# An Antibody Fv Against a Bacterial IrrE N-terminal-like Protein

The starting design is an antibody Fv modelled with both variable domains resting on its target, a bacterial IrrE N-terminal-like domain-containing protein.

Target sequence: MTTKSIISAALKLRREYGNIYNLIRDKGIILKYVDLDSSIRGLSVDNVIFINSSISSFEKEFVIAHEVGHYEFHDDSIRQFSKIEAFKGSREETQANLFATIFLQAKYKDCDNNDEIQKIINYVWCNYLNFK

Starting design: VH: QVQLVQSGAEVKKPGSSVKVSCKASGGSFSSSKFHWVRQAPGQGLEYLGYIFPFVGFSNYNEKFKGRVTITADKSTSTAYMELSSLRSEDTAVYYCARHDSLSSRGSLEYWGQGTMVTVSS VL: DVVMTQSPLSLPVTLGQPASISCRSSQSLLRNALNIWLYWFQQRPGQSPRRLIYKGSNRDSGVPDRFSGSGSGTDFTLKISRVEAEDVGVYYCMQSVQGIRTFGQGTKLEIK

Backbone model:
Amino acid sequence: MTTKSIISAALKLRREYGNIYNLIRDKGIILKYVDLDSSIRGLSVDNVIFINSSISSFEKEFVIAHEVGHYEFHDDSIRQFSKIEAFKGSREETQANLFATIFLQAKYKDCDNNDEIQKIINYVWCNYLNFK
Amino acid sequence: QVQLVQSGAEVKKPGSSVKVSCKASGGSFSSSKFHWVRQAPGQGLEYLGYIFPFVGFSNYNEKFKGRVTITADKSTSTAYMELSSLRSEDTAVYYCARHDSLSSRGSLEYWGQGTMVTVSS
Amino acid sequence: DVVMTQSPLSLPVTLGQPASISCRSSQSLLRNALNIWLYWFQQRPGQSPRRLIYKGSNRDSGVPDRFSGSGSGTDFTLKISRVEAEDVGVYYCMQSVQGIRTFGQGTKLEIK
Repeated sequence: MTTKSIISAALKLRREYGNIYNLIRDKGIILKYVDLDSSIRGLSVDNVIFINSSISSFEKEFVIAHEVGHYEFHDDSIRQFSKIEAFKGSREETQANLFATIFLQAKYKDCDNNDEIQKIINYVWCNYLNFK
Repeated sequence: QVQLVQSGAEVKKPGSSVKVSCKASGGSFSSSKFHWVRQAPGQGLEYLGYIFPFVGFSNYNEKFKGRVTITADKSTSTAYMELSSLRSEDTAVYYCARHDSLSSRGSLEYWGQGTMVTVSS
Repeated sequence: DVVMTQSPLSLPVTLGQPASISCRSSQSLLRNALNIWLYWFQQRPGQSPRRLIYKGSNRDSGVPDRFSGSGSGTDFTLKISRVEAEDVGVYYCMQSVQGIRTFGQGTKLEIK
């Protein structure tokens, strides 16, 4: 998968479904909230996305979109969206972050140290989206 | 070496329940999915459902939802399938199967030896 | 539910000759054209099923190279280039695209 092909697919899916919740419903993806170790944001297996119940409402949509990236582009192996490995992830984790950033139309913006999701979005912009 | 060893054959009366065990050795128990498949005499394979022990999540074929319960015990590395309200049509060999969810080799990689369950009055 | 349809259901074959088994799904087994969620299993008489082919065309370890899987979308084929006596049994296709697996009806391969 190339950066351009992931961007193109994310834009196409955004046009087709409008938002991540419509996509989940129409794709038959089951969303479950569970208590996980505090270092884990979410994981996916088969057509089921598990979101850590501790995830704040501000982070939830990005975490869901990240896991949808795995559904769309990766095999059915277990993957964890870990707080500890947010910027050190495999190629697949990076691709999921790129998908989520584009699908949600998330933008680069200055953020404080506590905004871990915005730091991920900013990293995507700086490294994959040719941003100033 | 991955192995799945199932409990022995059972004879049951209609209306009762059966619980079949599947002891796993080798590989990682919690990161594997454990599937249950049955085969009536002379018939094809029929999927019942699976459990993913890492989060304790079970998913069932709608045909059996309400009668089937699939569980796992991490401390003994054993998966279980319980089928309730048994009928003569439930007479079958019940297989467990597994795959490691951390690998890309996909579903139903390793199979147990099967457990014959006979439902008769 | 995804319905899997095999043909033929009975396949008598002369030793040394090729065999071909068809499997058709009611829905595409491709997700974004990247992964094929189709599997082939062999069940020899009196034995548990054994996986032969995973994810469309990948042979499992220890499966002879005379077995091959091919196809895309909704149409899939298992081929045996030269049938041997040990190949007698029932062959099943299976999908895993939607979490709950479904099998084809089975194809019984016999030596005539």

Numbering runs sequentially along each chain. VH F52, V55 and F57 cover a hydrophobic patch formed by target strand residues V45, V48 and F50 and loop residue I78. VL R31 and N32 meet a target helix at Y71 and E72. Salt bridges join VH K33 and VL R101 to target D46, and VL K55 to target D75 and D76.

Every structure here is computed, and every binding outcome is inferred from those models without measurement. Each candidate is compared with the working design, the best one so far.

## CDR-L1 and CDR-H3

What happens when VL R31F puts an aromatic ring in CDR-L1? It is predicted to diminish binding sharply. Arginine lies against target Y71 and hydrogen-bonds to its backbone, whereas the phenylalanine candidate cannot be placed reliably. The ring cannot donate that bond, which may be the reason. Arginine stays.

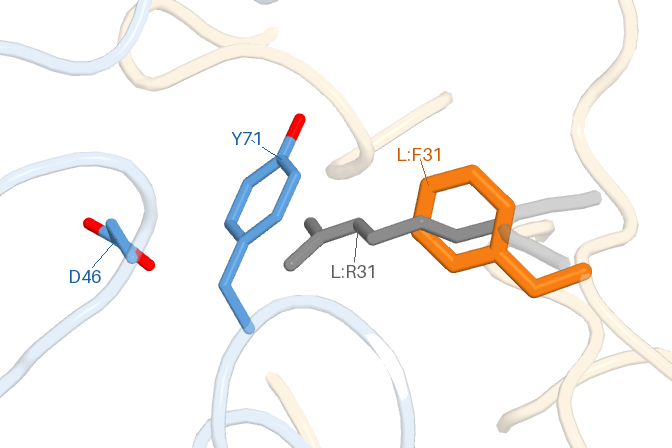
VL R31F is laid onto the earlier pose near target D46 and Y71, with the old side chain gray, the new one orange and target residues blue. Only one of the repeated predictions is pictured each time, with dashes for its possible hydrogen bonds; the discussion ignores those that don't recur across predictions.

How does VH S101L, in CDR-H3, fare? It outperforms the start in silico and becomes the working design. Serine touches target I78 and shares a backbone hydrogen bond with it. Leucine lacks that bond in this model but spreads across target D76, S77 and I78, while VH F54 also reaches I78. The larger nonpolar side chain probably buries more of this loop.

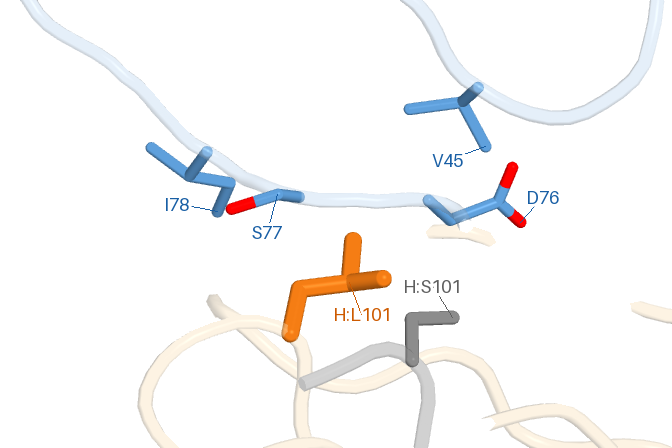
VH S101L is shown with target V45, D76, S77 and I78.

Does VL Y39L, at the end of CDR-L1, make a difference? It is predicted to be harmless, with no clear gain. Tyrosine only grazes target D75, and leucine has no lasting contact. A salt bridge from VH K33 to target D76 also disappears, apparently at little cost. The working design keeps tyrosine.

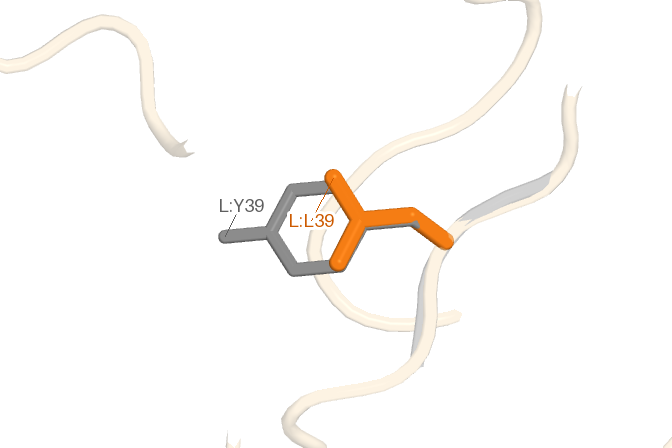
VL Y39L is shown with the old binder laid onto the new pose and no target residue close enough to draw.

What if VL R31G removes the arginine side chain altogether? This candidate is expected to be a much weaker binder. No trustworthy pose replaces the one in which arginine holds target Y71. Since neither a ring nor glycine serves here, arginine's combination of reach and hydrogen bonding seems to matter, and it is retained.

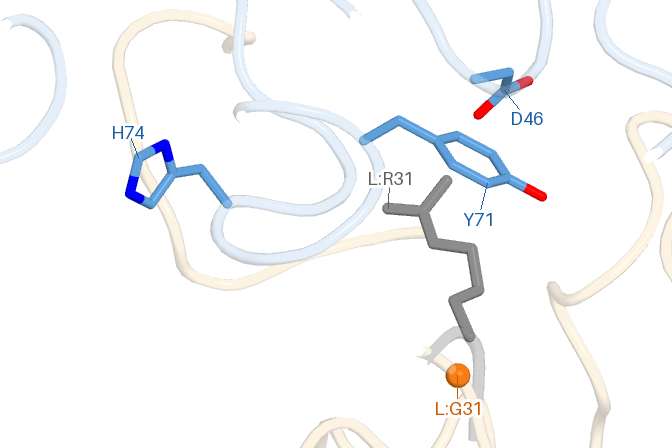
VL R31G is shown with target D46, Y71 and H74.

## The hydrophobic patch and the helix

What comes of pairing VH S31D in CDR-H1 with VH F57I in CDR-H2? The pair is predicted to be very harmful and is dropped. Beforehand, VH S31 skims target I78 and VH F57 covers target K32, V48 and F50. Afterwards, the binder's placement is uncertain. Losing the broad ring or adding charge beside a nonpolar residue could each be responsible.

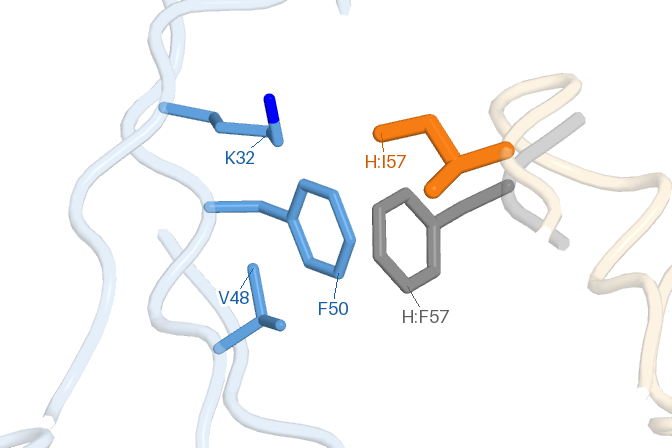
VH F57I is shown with target K32, V48 and F50.

And VL A33G, which removes a methyl group from CDR-L1? It is expected to enhance affinity and is carried forward. Alanine has no consistent contact, but glycine forms a backbone-to-backbone hydrogen bond with target E72. VL N32 now does likewise and reaches target A9, while VL R31 settles against target E72. Glycine's conformational freedom plausibly lets the loop fit the helix more closely.

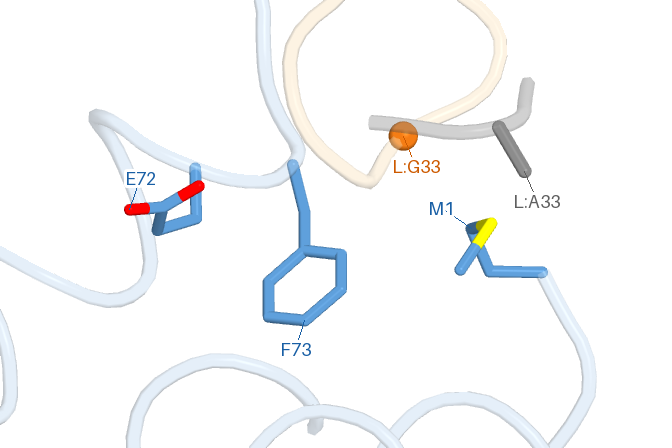
VL A33G is shown near target M1, E72 and F73, with the old binder laid onto the new pose.

## Around the acidic residues

How do VH Y50K in CDR-H2 and VL Q98M in CDR-L3 do together? They underperform badly in silico, and neither is kept. Lysine replaces tyrosine's hydrogen bond and packing at target D46 with a salt bridge, while methionine loses glutamine's faint touch on that residue. The pose shifts: VH F57 leaves target K32 for V45 and D46, and VL N32 and G33 lose their backbone pairing with target E72. The rearrangement may cost more than the salt bridge supplies, though neither substitution can be blamed alone.

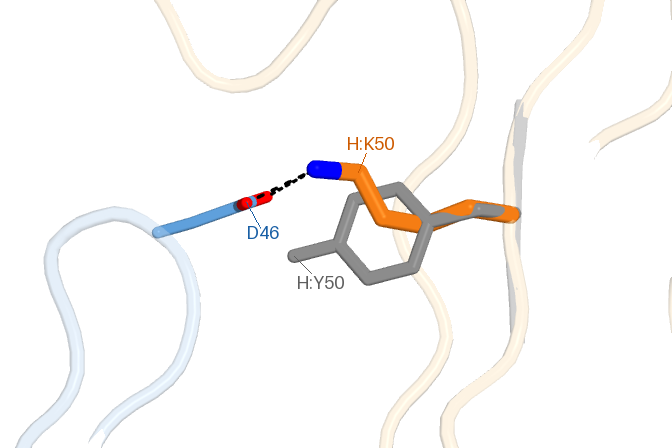
VH Y50K is shown beside target D46, with the old binder laid onto the new pose.

What about VL N32I in CDR-L1 with VL K55H in CDR-L2? The combination is expected to reduce affinity and is set aside. Isoleucine adds packing against target K12 and L13 and retains a backbone hydrogen bond to E72, but cannot make asparagine's side-chain bond. Histidine still touches target D75, without lysine's salt bridge. Extra packing apparently fails to repay the polar losses, whose separate costs are unknown.

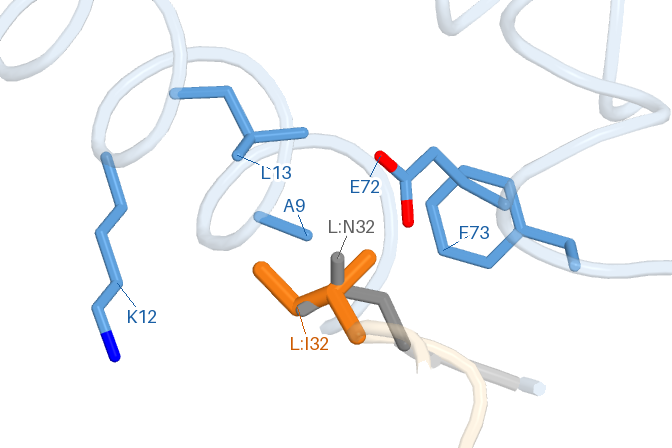
VL N32I is shown with target A9, K12, L13, E72 and F73.

## Along the target loop from D75 to I78

What does VH S31R do on its own? It is predicted to diminish binding, so serine stays. Arginine turns a glancing touch on target I78 into packing, while VL N32 loses its packing against target E72. These contacts do not clearly explain the result, though charge may be unwelcome beside isoleucine.

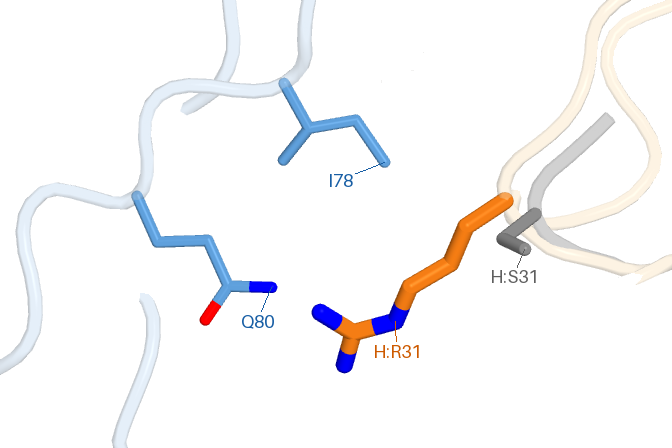
VH S31R is shown with target I78 and Q80.

And if VH S31Y comes together with VL L30V in CDR-L1? This candidate is expected to be a stronger binder, and both substitutions enter the working design. Tyrosine rests on target I78, while VL position 30 has no regular contact before or after. VH S104 and VL N35 engage target D75, and VL K55 gains a salt bridge to target D76. Meanwhile, VH Y50 releases target D46 and VH L101 leaves target D76. An uncharged ring may suit the site better than arginine, but valine could contribute indirectly, so the credit belongs to the pair.

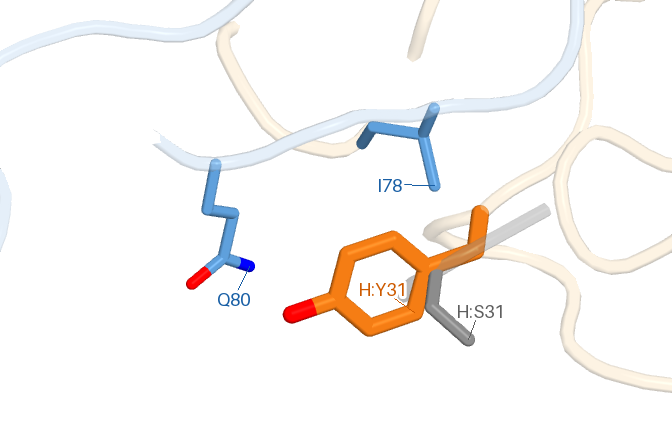
VH S31Y is shown with target I78 and Q80.

Does adding positive charge to CDR-H3 through VH S104K matter? Predicted binding is essentially unchanged, and serine remains. Its hydrogen bond to target D75 becomes a salt bridge, and VH S103 gains a backbone hydrogen bond to target S77. Lysine also approaches the positive target R79, however, so attraction and repulsion may cancel.

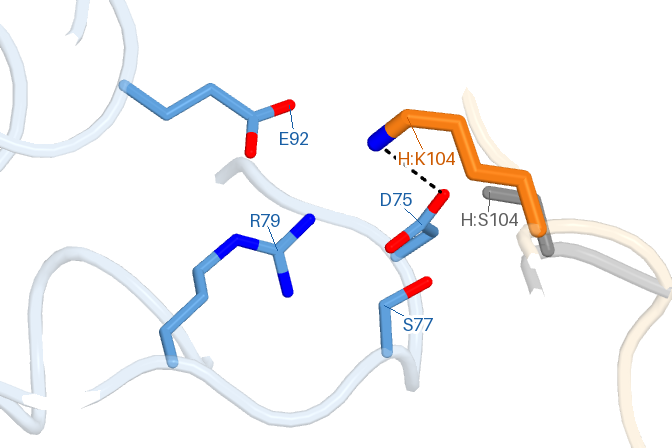
VH S104K is shown with target D75, S77, R79 and E92.

## CDR-H2 and CDR-L1

What follows from VH F57V alone? It is predicted to be severely harmful and is not adopted. Phenylalanine spans target I30, K32, V48 and F50, whereas valine yields no dependable model of the complex. A short branched side chain probably cannot cover this strand surface, which also fits the earlier candidate containing isoleucine.

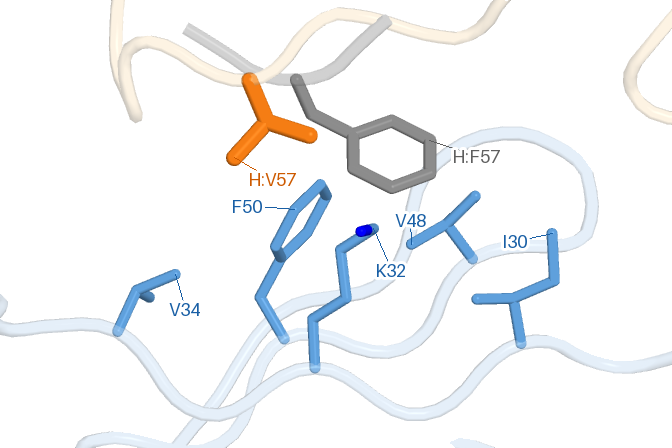
VH F57V is shown with target I30, K32, V34, V48 and F50.

How does CDR-L1 respond to VL G33R? The substitution is expected to reduce affinity greatly, so glycine stays. Arginine finds no stable partner, and glycine's backbone bond to target E72 vanishes. VL N32 still bonds to that residue but loses its backbone-to-backbone pairing, along with its contact on target A9, much as with alanine next door.

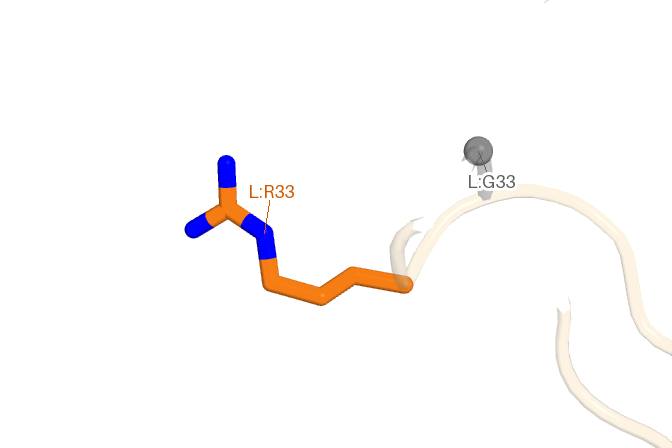
VL G33R is shown with the old binder laid onto the new pose and no target residue near enough to draw.

Would VL G33W behave differently? It too underperforms by a wide margin in silico and is discarded. Tryptophan merely brushes target M1, and the backbone pairing of VL positions 32 and 33 with target E72 is lost again. Alanine, arginine and tryptophan all trail glycine, suggesting that this loop conformation accommodates side chains poorly here.

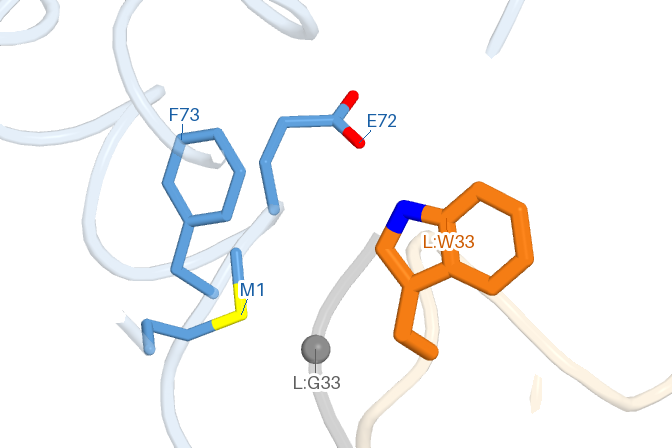
VL G33W is shown with target M1, E72 and F73.

## The whole interface

The best design of the series carries VH S31Y and S101L with VL L30V and A33G. It far outperforms the start in silico, and its interface is modelled with confidence.

Final design: VH: QVQLVQSGAEVKKPGSSVKVSCKASGGSFSYSKFHWVRQAPGQGLEYLGYIFPFVGFSNYNEKFKGRVTITADKSTSTAYMELSSLRSEDTAVYYCARHDLLSSRGSLEYWGQGTMVTVSS VL: DVVMTQSPLSLPVTLGQPASISCRSSQSLVRNGLNIWLYWFQQRPGQSPRRLIYKGSNRDSGVPDRFSGSGSGTDFTLKISRVEAEDVGVYYCMQSVQGIRTFGQGTKLEIK

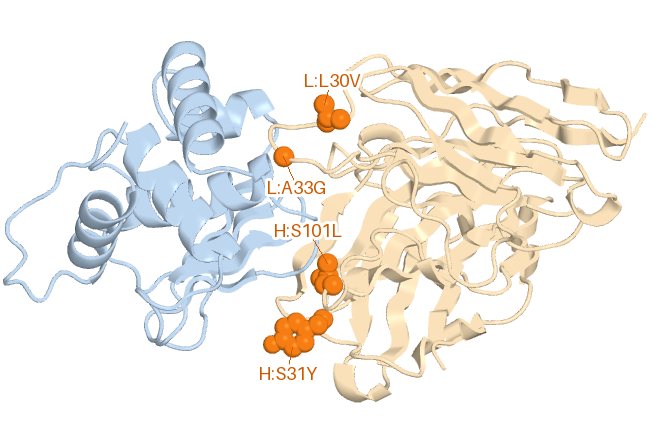
The final complex shows the target in pale blue and the binder in pale orange, with side chains that differ from the start as orange spheres.

What, then, does this target want? Over its hydrophobic patch, the predictions favor broad nonpolar coverage: phenylalanine at VH 57, supported by VH F52, F54 and V55. Against target I78 they favor leucine at VH 101, which shows the backbone hydrogen bond again in the final model. Tyrosine at VH 31 fits there too, although it is assessed only alongside VL V30.

At the helix, they favor arginine at VL 31 and glycine at VL 33, probably with hydrogen-bonding asparagine between them. The target's aspartates keep positive partners: VH K33 and VL R101 for target D46, and VL K55 for target D75 and D76, where VL W37 adds packing.

The predictions argue against shrinking VH F57, replacing VL R31 or giving VL G33 a side chain. They also give little reason to add a salt bridge that comes with a shifted pose or a like charge nearby.